We start with a 63-residue minibinder set against an adenylate kinase from unclassified Halobacteriales.

The target: MSVTIVSGVPGVGSSRVCEAARRQLDDSYELVNFGDVMVEEAVARGIATSRDELASLPLHDYRVLQRRSAEEIDRRRREHGNSLVVDTHLAVRTDRGFLPGLPEVVFSELRPNAFVLIEAGPETIVARREGSESREYHADDEFAVSFHSQLNRAAAMNHAIRAAVPITPVSNEGDVDAAAARLVECVEAAEGR

The starting design: SKYEIEFDGETYYISEEQFEQYKELLGDAESDEEVLAIIAARLIFQAEMNGKDPDIAIRIRRL

Structure prediction before any mutation:
């Protein structure tokens, strides 16, 4: 069984890529969006009612949710016996600034076997955000998007080196099915022991 | 100063001269954003290794 961390900044299309990849992966794989689990945990604890509210939480509440979400994901893995594809952010934008998306307590619980970065140029991401009616995007210029993308990459590289596991960048500039096929290759390769 | 970093309750100012030194040390950085992100990731990583998890939010500003 394996755990693959798939990460990209908001607007890069990582969720679409993961969903397309799900259709190609067999039933022994489970796709998990870390942010969705965090929202579920926040609602269950009465801390927040929606994803939008997570960005403004006190830091300690945010940290508790990260820990509880990792524990829940590990519980599902142990009970289901499936390999995991975890869609998450490695640098999380909050009202307080950027926080690690995979702090030590989460990293040690998930024990990733591989990292896949979904990336696109900052101008592409900005254009995608402007074309979307989603309320979840910050009003960032290209500099801010580029910084966030580079921080996400640097965090992923640090995690991969520390864990001695592979990291693969996957471009998503407009061909979601091609990006998904590449992700499937990386996910299936992570089954090695 | 060219950039300002707020981290762990502290404010660090990076002059143009200091920033160019960092950029030279990295050798193949293609943008200021890449240099800034490497610095930010190092600060976060060091804080995590020292057990400082709860207050490690980081902000970057152009000046």
């Amino acid at each position: 069984m394996s755990v693959t961390i798939v990460s990209g900044v908001p607007g890069v299309g990582s969720s679409r890529v993961c969903e397309a990849a799900r259709r190609q992966l067999d039933d022994s794989y489970e796709l998990v969006n870390f942010g969705d689990v965090m929202v579920e945990e926040a609602v269950a604890r009465g801390i927040a009612t929606s994803r939008d509210e997570l960005a403004s939480l006190p830091l300690h509440d945010y940290r508790v949710l990260q820990r509880r979400s990792a524990e829940e994901i590990d519980r599902r893995r142990r009970e289901h016996g499936n390999s995991l594809v975890v869609d998450t952010h490695l640098a999380v934008r909050t009202d307080r600034g950027f926080l690690p998306g995979l702090p030590e307590v989460v990293f040690s619980e998930l024990r990733p076997n591989a990292f896949v970065l979904i990336e696109a140029g900052p101008e592409t991401i900005v254009a995608r955000r402007e074309g979307s009616e989603s309320r979840e995007y910050h009003a960032d210029d290209e500099f801010a998007v580029s910084f966030h993308s580079q921080l996400n990459r640097a965090a992923a590289m640090n995690h991969a080196i520390r864990a001695a596991v592979p990291i693969t960048p996957v471009s998503n500039e407009g061909d979601v099915d091609a990006a998904a096929a590449r992700l499937v290759e990386c996910v299936e390769a992570a089954e090695g022991r | 100063s060219k950039y300002e970093i707020e981290f762990d309750g502290e404010t660090y100012y990076i002059s143009e001269e200091q920033f160019e030194q960092y950029k030279e040390l990295l050798g193949d950085a293609e943008s200021d954003e890449e240099v800034l992100a490497i610095i930010a990731a190092r600060l976060i990583f060091q804080a995590e290794m020292n057990g400082k998890d709860p207050d490690i939010a980081i902000r970057i500003r152009r000046l």

The binder's second helix lies along a target helix bearing F143, F147, Q150, L151, A154 and N158. Its third strand pairs with the target's strand at F98, and the loop leading into it reaches target L59, R63 and P100. All structures and binding outcomes here are computational estimates, and none has been measured. Each round changes the incumbent, the best binder so far.

## Round 1: D55->Y + I58->S

Loop residue D55 touches target L59, while I58 rests against target F98 and shares a backbone hydrogen bond with it. The pair is predicted to diminish binding. No reliable pose emerges. Serine may support the strand pairing poorly, but the tyrosine could also be responsible.

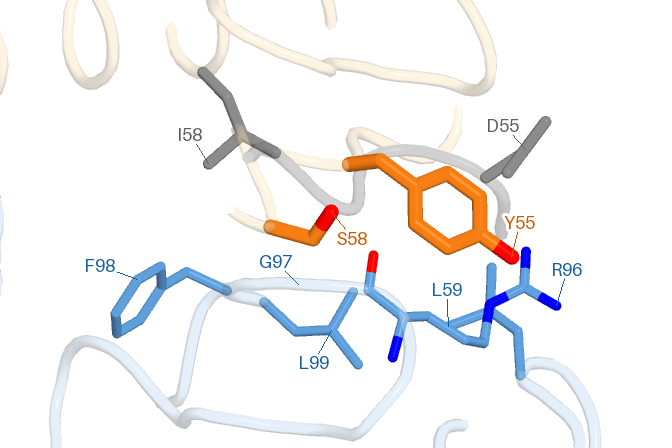
D55->Y + I58->S laid onto the incumbent's pose near target L59 and F98, with old side chains gray, new ones orange and target residues blue. Only one of the repeated predictions is pictured each time, with dashes for its possible hydrogen bonds; some don't hold up in repeat predictions, and the text doesn't count them.

## Round 2: L36->V + R59->M

Helix residue L36 meets target F147, and the binder's R59 hydrogen-bonds to the target backbone at D95 and R96. The predicted effect is negative, and the binder's placement becomes uncertain. Valine has less reach and methionine cannot donate those bonds; either might matter.

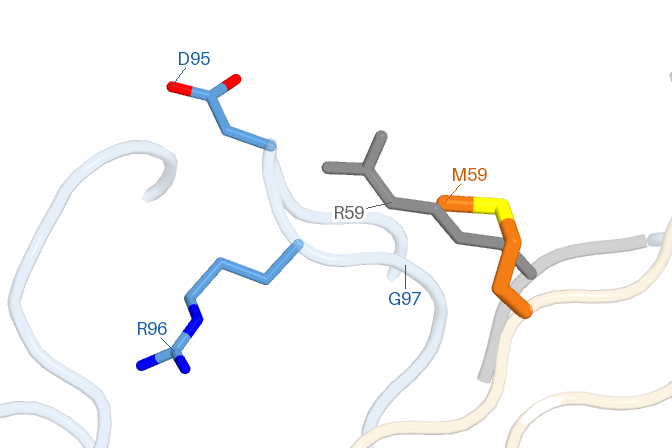
R59->M beside target D95, R96 and G97.

## Round 3: I44->Y

I44, on the second helix, leans on target P100. Tyrosine here is predicted to diminish binding. Without a trustworthy pose, we can only suspect that its long ring fits badly.

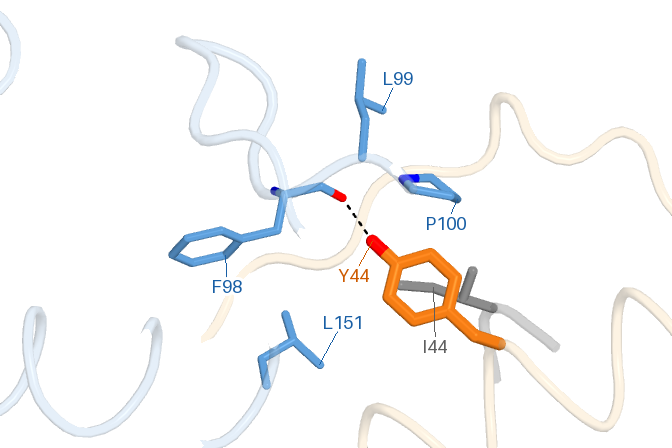
I44->Y near target F98, P100 and L151.

## Round 4: E33->K

E33 lies against target F143, S146 and F147. Reversing its charge has a negative predicted effect and leaves the pose unresolved. The glutamate had no salt bridge to lose, so the contacts offer no clear explanation.

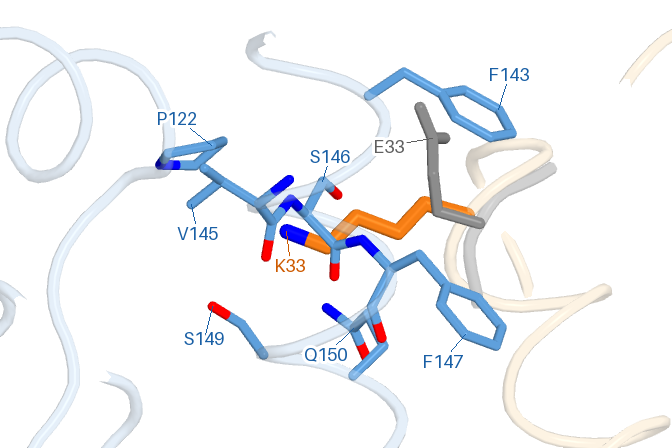
E33->K laid onto the incumbent's pose near target F143, S146 and F147.

## Round 5: E33->D + D53->A

E33, with those same three partners, is shortened, while loop residue D53 gives up the acid that pairs with target R63. Together they are predicted to diminish binding, with no dependable pose. Lost reach and a lost salt bridge are both plausible causes.

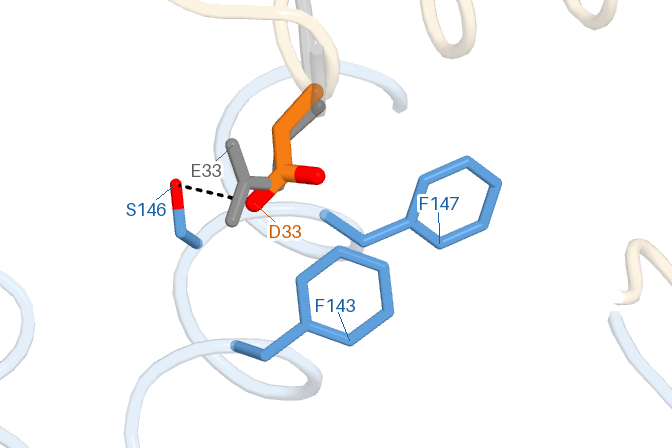
E33->D beside target F143, S146 and F147.

## Round 6: I56->M

In the binder's loop, I56 touches target P100. Methionine is predicted to boost binding, and it joins the incumbent. M56 keeps the proline contact, and binder I58 now reaches target F147. A flexible, unbranched side chain may let the neighbouring strand settle closer.

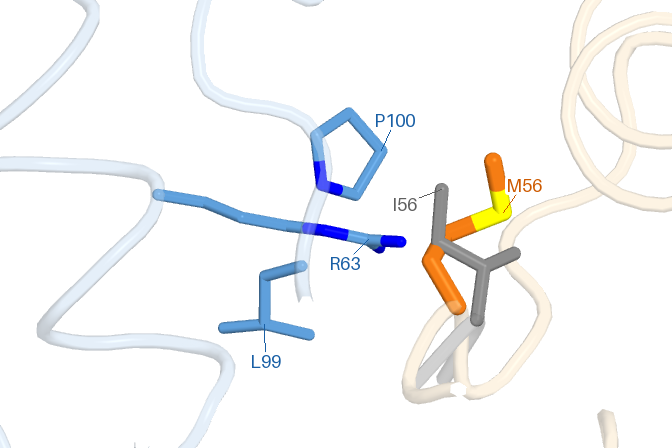
I56->M with target R63, L99 and P100.

## Round 7: A41->W

A41, on the second helix, touches only target A154. The predicted effect is strongly positive, and we carry the change forward. W41 spans target P100, L151, A154, A155, N158 and H159, probably filling space that alanine left empty. Elsewhere, binder E48 gains a hydrogen bond to the target backbone at E104, D55 gains a salt bridge to target R96, and A57 leaves target G97.

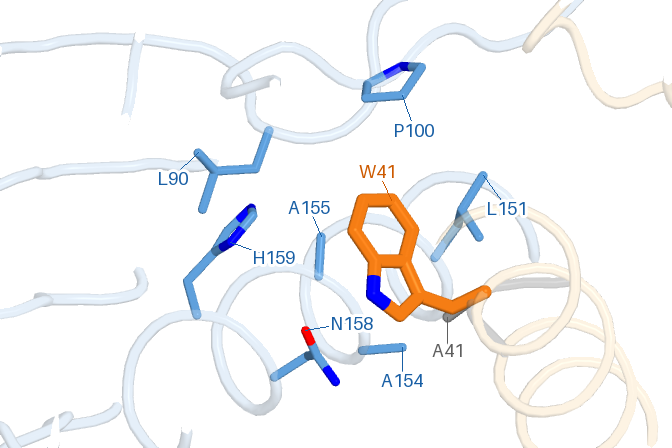
A41->W among target P100, L151, A154, A155, N158 and H159.

## Round 8: P54->Y + R62->L

The backbone of loop residue P54 hydrogen-bonds to target R63. On the third strand, R62 forms a salt bridge with target D141 and touches F143. These changes are predicted to diminish binding sharply. Y54 keeps the backbone bond and L62 still meets F143, but the bridge disappears, as does binder L36's contact with F143. The missing charge is a likely contributor, though it is not isolated.

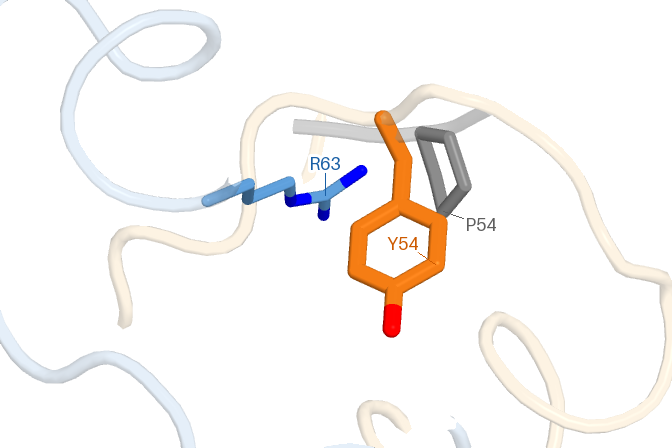
P54->Y beside target R63.

## Round 9: F45->W + R62->H

Helix residue F45 sits against target N158 and R162, and binder R62 again starts out paired with target D141. The predicted effect is strongly negative. W45 retains only R162, H62 loses the bridge and merely grazes target F143, and binder E48 loses its hydrogen bond. Both replacements of R62 break the same bridge, which suggests it matters, but each comes with a second change.

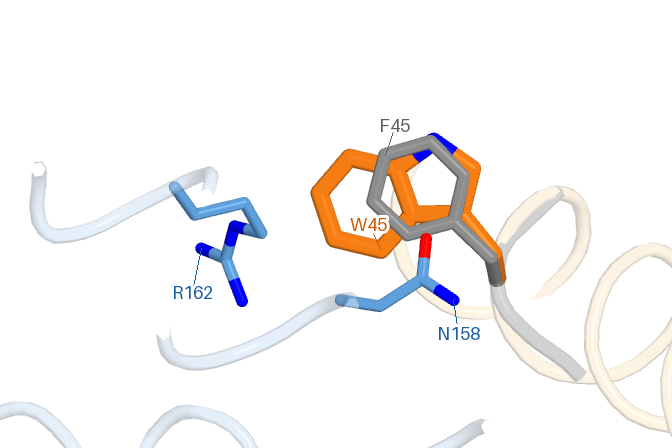
F45->W beside target N158 and R162.

## Round 10: E34->A

E34, on the second helix, rests against target Q150. Trimming it to alanine is predicted to diminish binding greatly. A34 still touches Q150, so the contacts do not explain a loss this large.

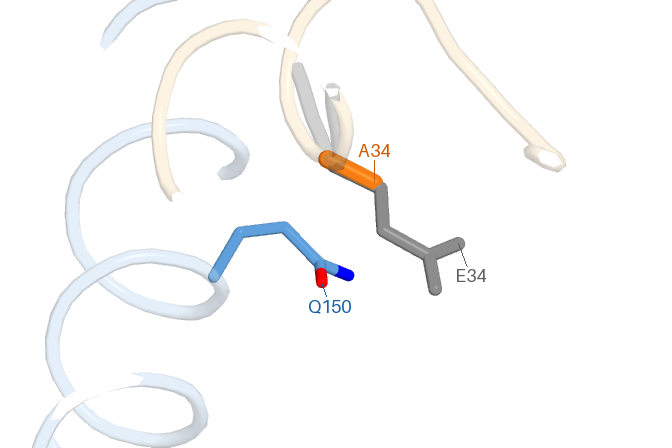
E34->A beside target Q150.

## Round 11: Y3->T

From the first strand, Y3 reaches target F143. Threonine has a large negative predicted effect, and no convincing pose remains. It is probably too short to replace the contact between aromatic rings.

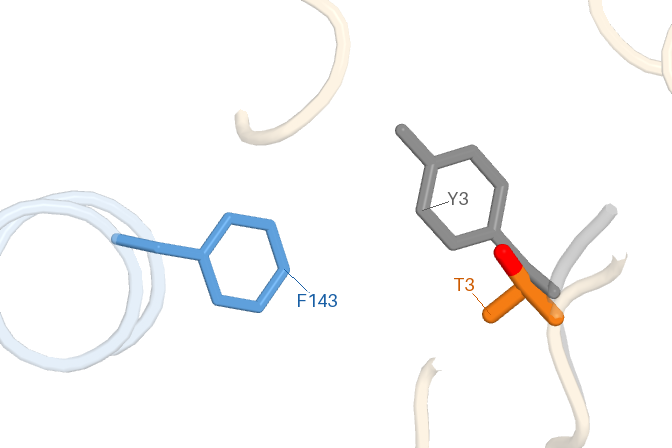
Y3->T beside target F143.

## Round 12: E48->L

Helix residue E48 touches target E104 and hydrogen-bonds to its backbone, despite their like charges. Leucine is predicted to diminish binding steeply, leaving the placement in doubt. Losing a polar partner here may cost more than relieving the repulsion gains.

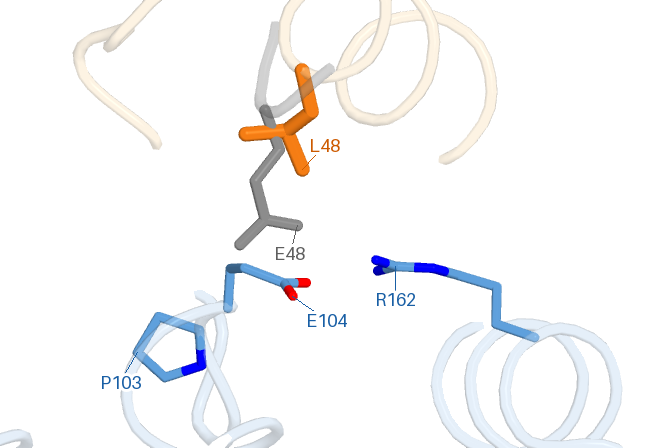
E48->L near target P103, E104 and R162.

## Round 13: A37->V

A37 nestles among target F147, Q150 and L151. For valine, the predicted effect is strongly negative, with no credible pose. A branched side chain probably crowds this close meeting of helices.

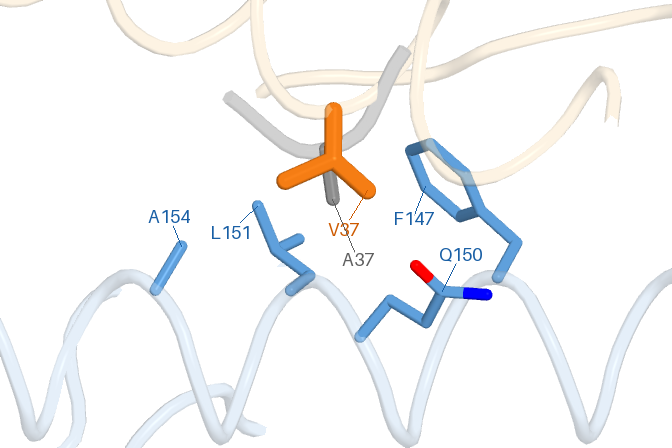
A37->V among target F147, Q150, L151 and A154.

## Round 14: E48->L + I60->Q

E48 contacts target E104, and strand residue I60 lies against target F147. The combination is predicted to diminish binding markedly, and the pose is again unclear. E48->L already does that alone, so we learn little about glutamine at 60.

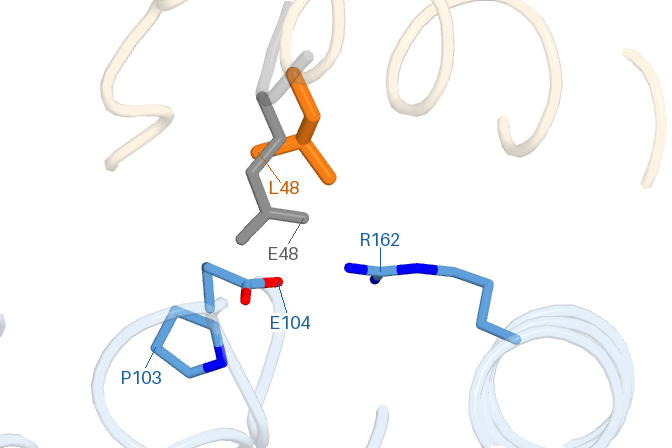
E48->L laid onto the incumbent's pose near target P103, E104 and R162.

## Round 15: W41->H + P54->V

W41 covers the patch from target P100 to H159, while P54 bonds through its backbone to target R63. The predicted effect is positive, and both changes enter the incumbent. H41 touches just A154, A155 and N158, and V54 keeps the backbone bond. A smaller polar ring might suit N158, or replacing proline might relax the loop; we cannot assign the credit.

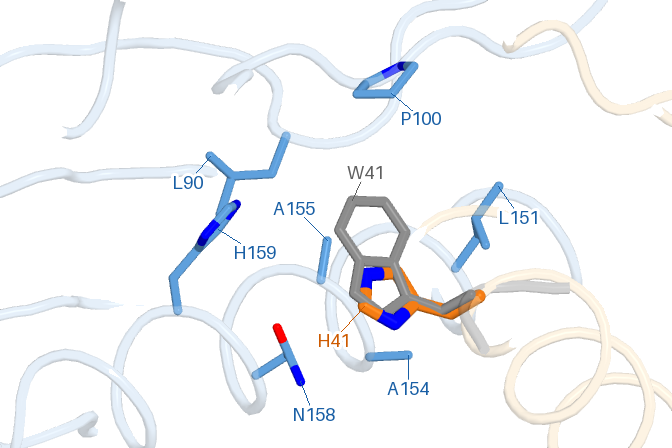
W41->H among target A154, A155, N158 and their neighbours.

## Round 16: H41->W + A57->L

H41 meets target A154, A155 and N158, and loop residue A57 touches target R96. This pair is predicted to diminish binding substantially. W41 regains its broad footprint, and L57 adds target G97 and L99. Since tryptophan was favorable earlier, leucine may strain the loop, although W41 might instead combine poorly with V54.

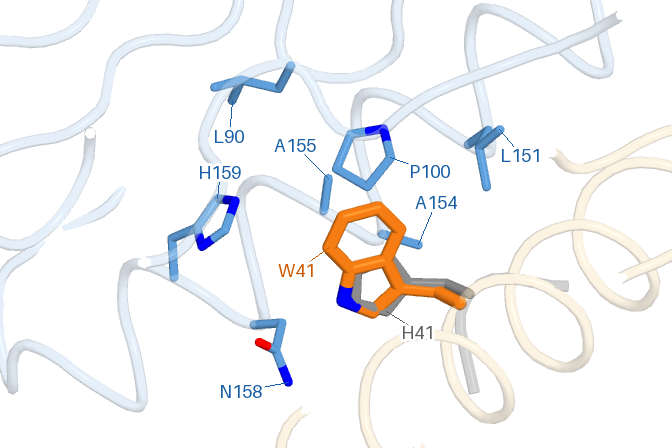
H41->W among target P100, L151, A154, A155, N158 and H159.

## What this target wants

The best design overall comes from round 15 and carries A41->H + P54->V + I56->M. Its modelled interface is confident, and it is predicted to bind far better than the start.

Its sequence: SKYEIEFDGETYYISEEQFEQYKELLGDAESDEEVLAIIAHRLIFQAEMNGKDVDMAIRIRRL

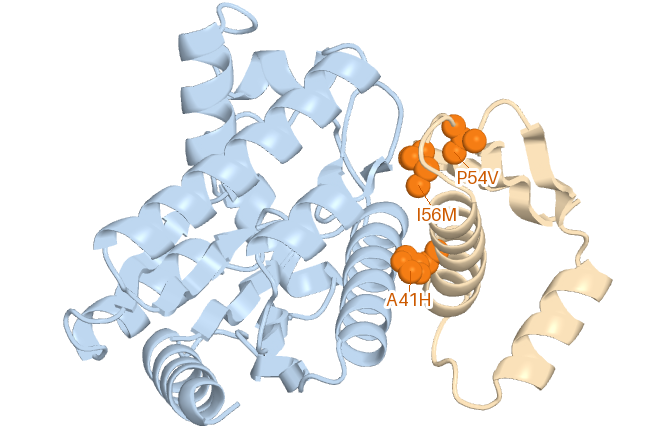
The whole final complex, with the target pale blue, the binder pale orange and side chains that differ from the start as orange spheres.

The predictions favor a close fit against the target's helix. Keep an aromatic residue at binder position 3 for target F143, glutamates at 33 and 34, and a small alanine at 37. Binder L36, A40, I58 and I60 form a nonpolar surround for target F147. At 41, facing target A154, A155 and N158, a ring is favored: tryptophan beats alanine, and histidine paired with V54 does better still.

In the binder's loop, methionine at 56 suits target P100. The third strand keeps its backbone pairing with target F98, with R59 bonding to the target's loop and R62 pairing with target D141, although neither arginine was changed alone.

The predictions argue against tyrosine at 44, branching at 37, lysine at 33, and shortening 3 or 34. Leucine at 48 is also disfavored, even though E48 makes no target contact in the final model. More contact is no guarantee either: the bulkier W41 and L57 together touch more of the target, yet are predicted to bind much less well.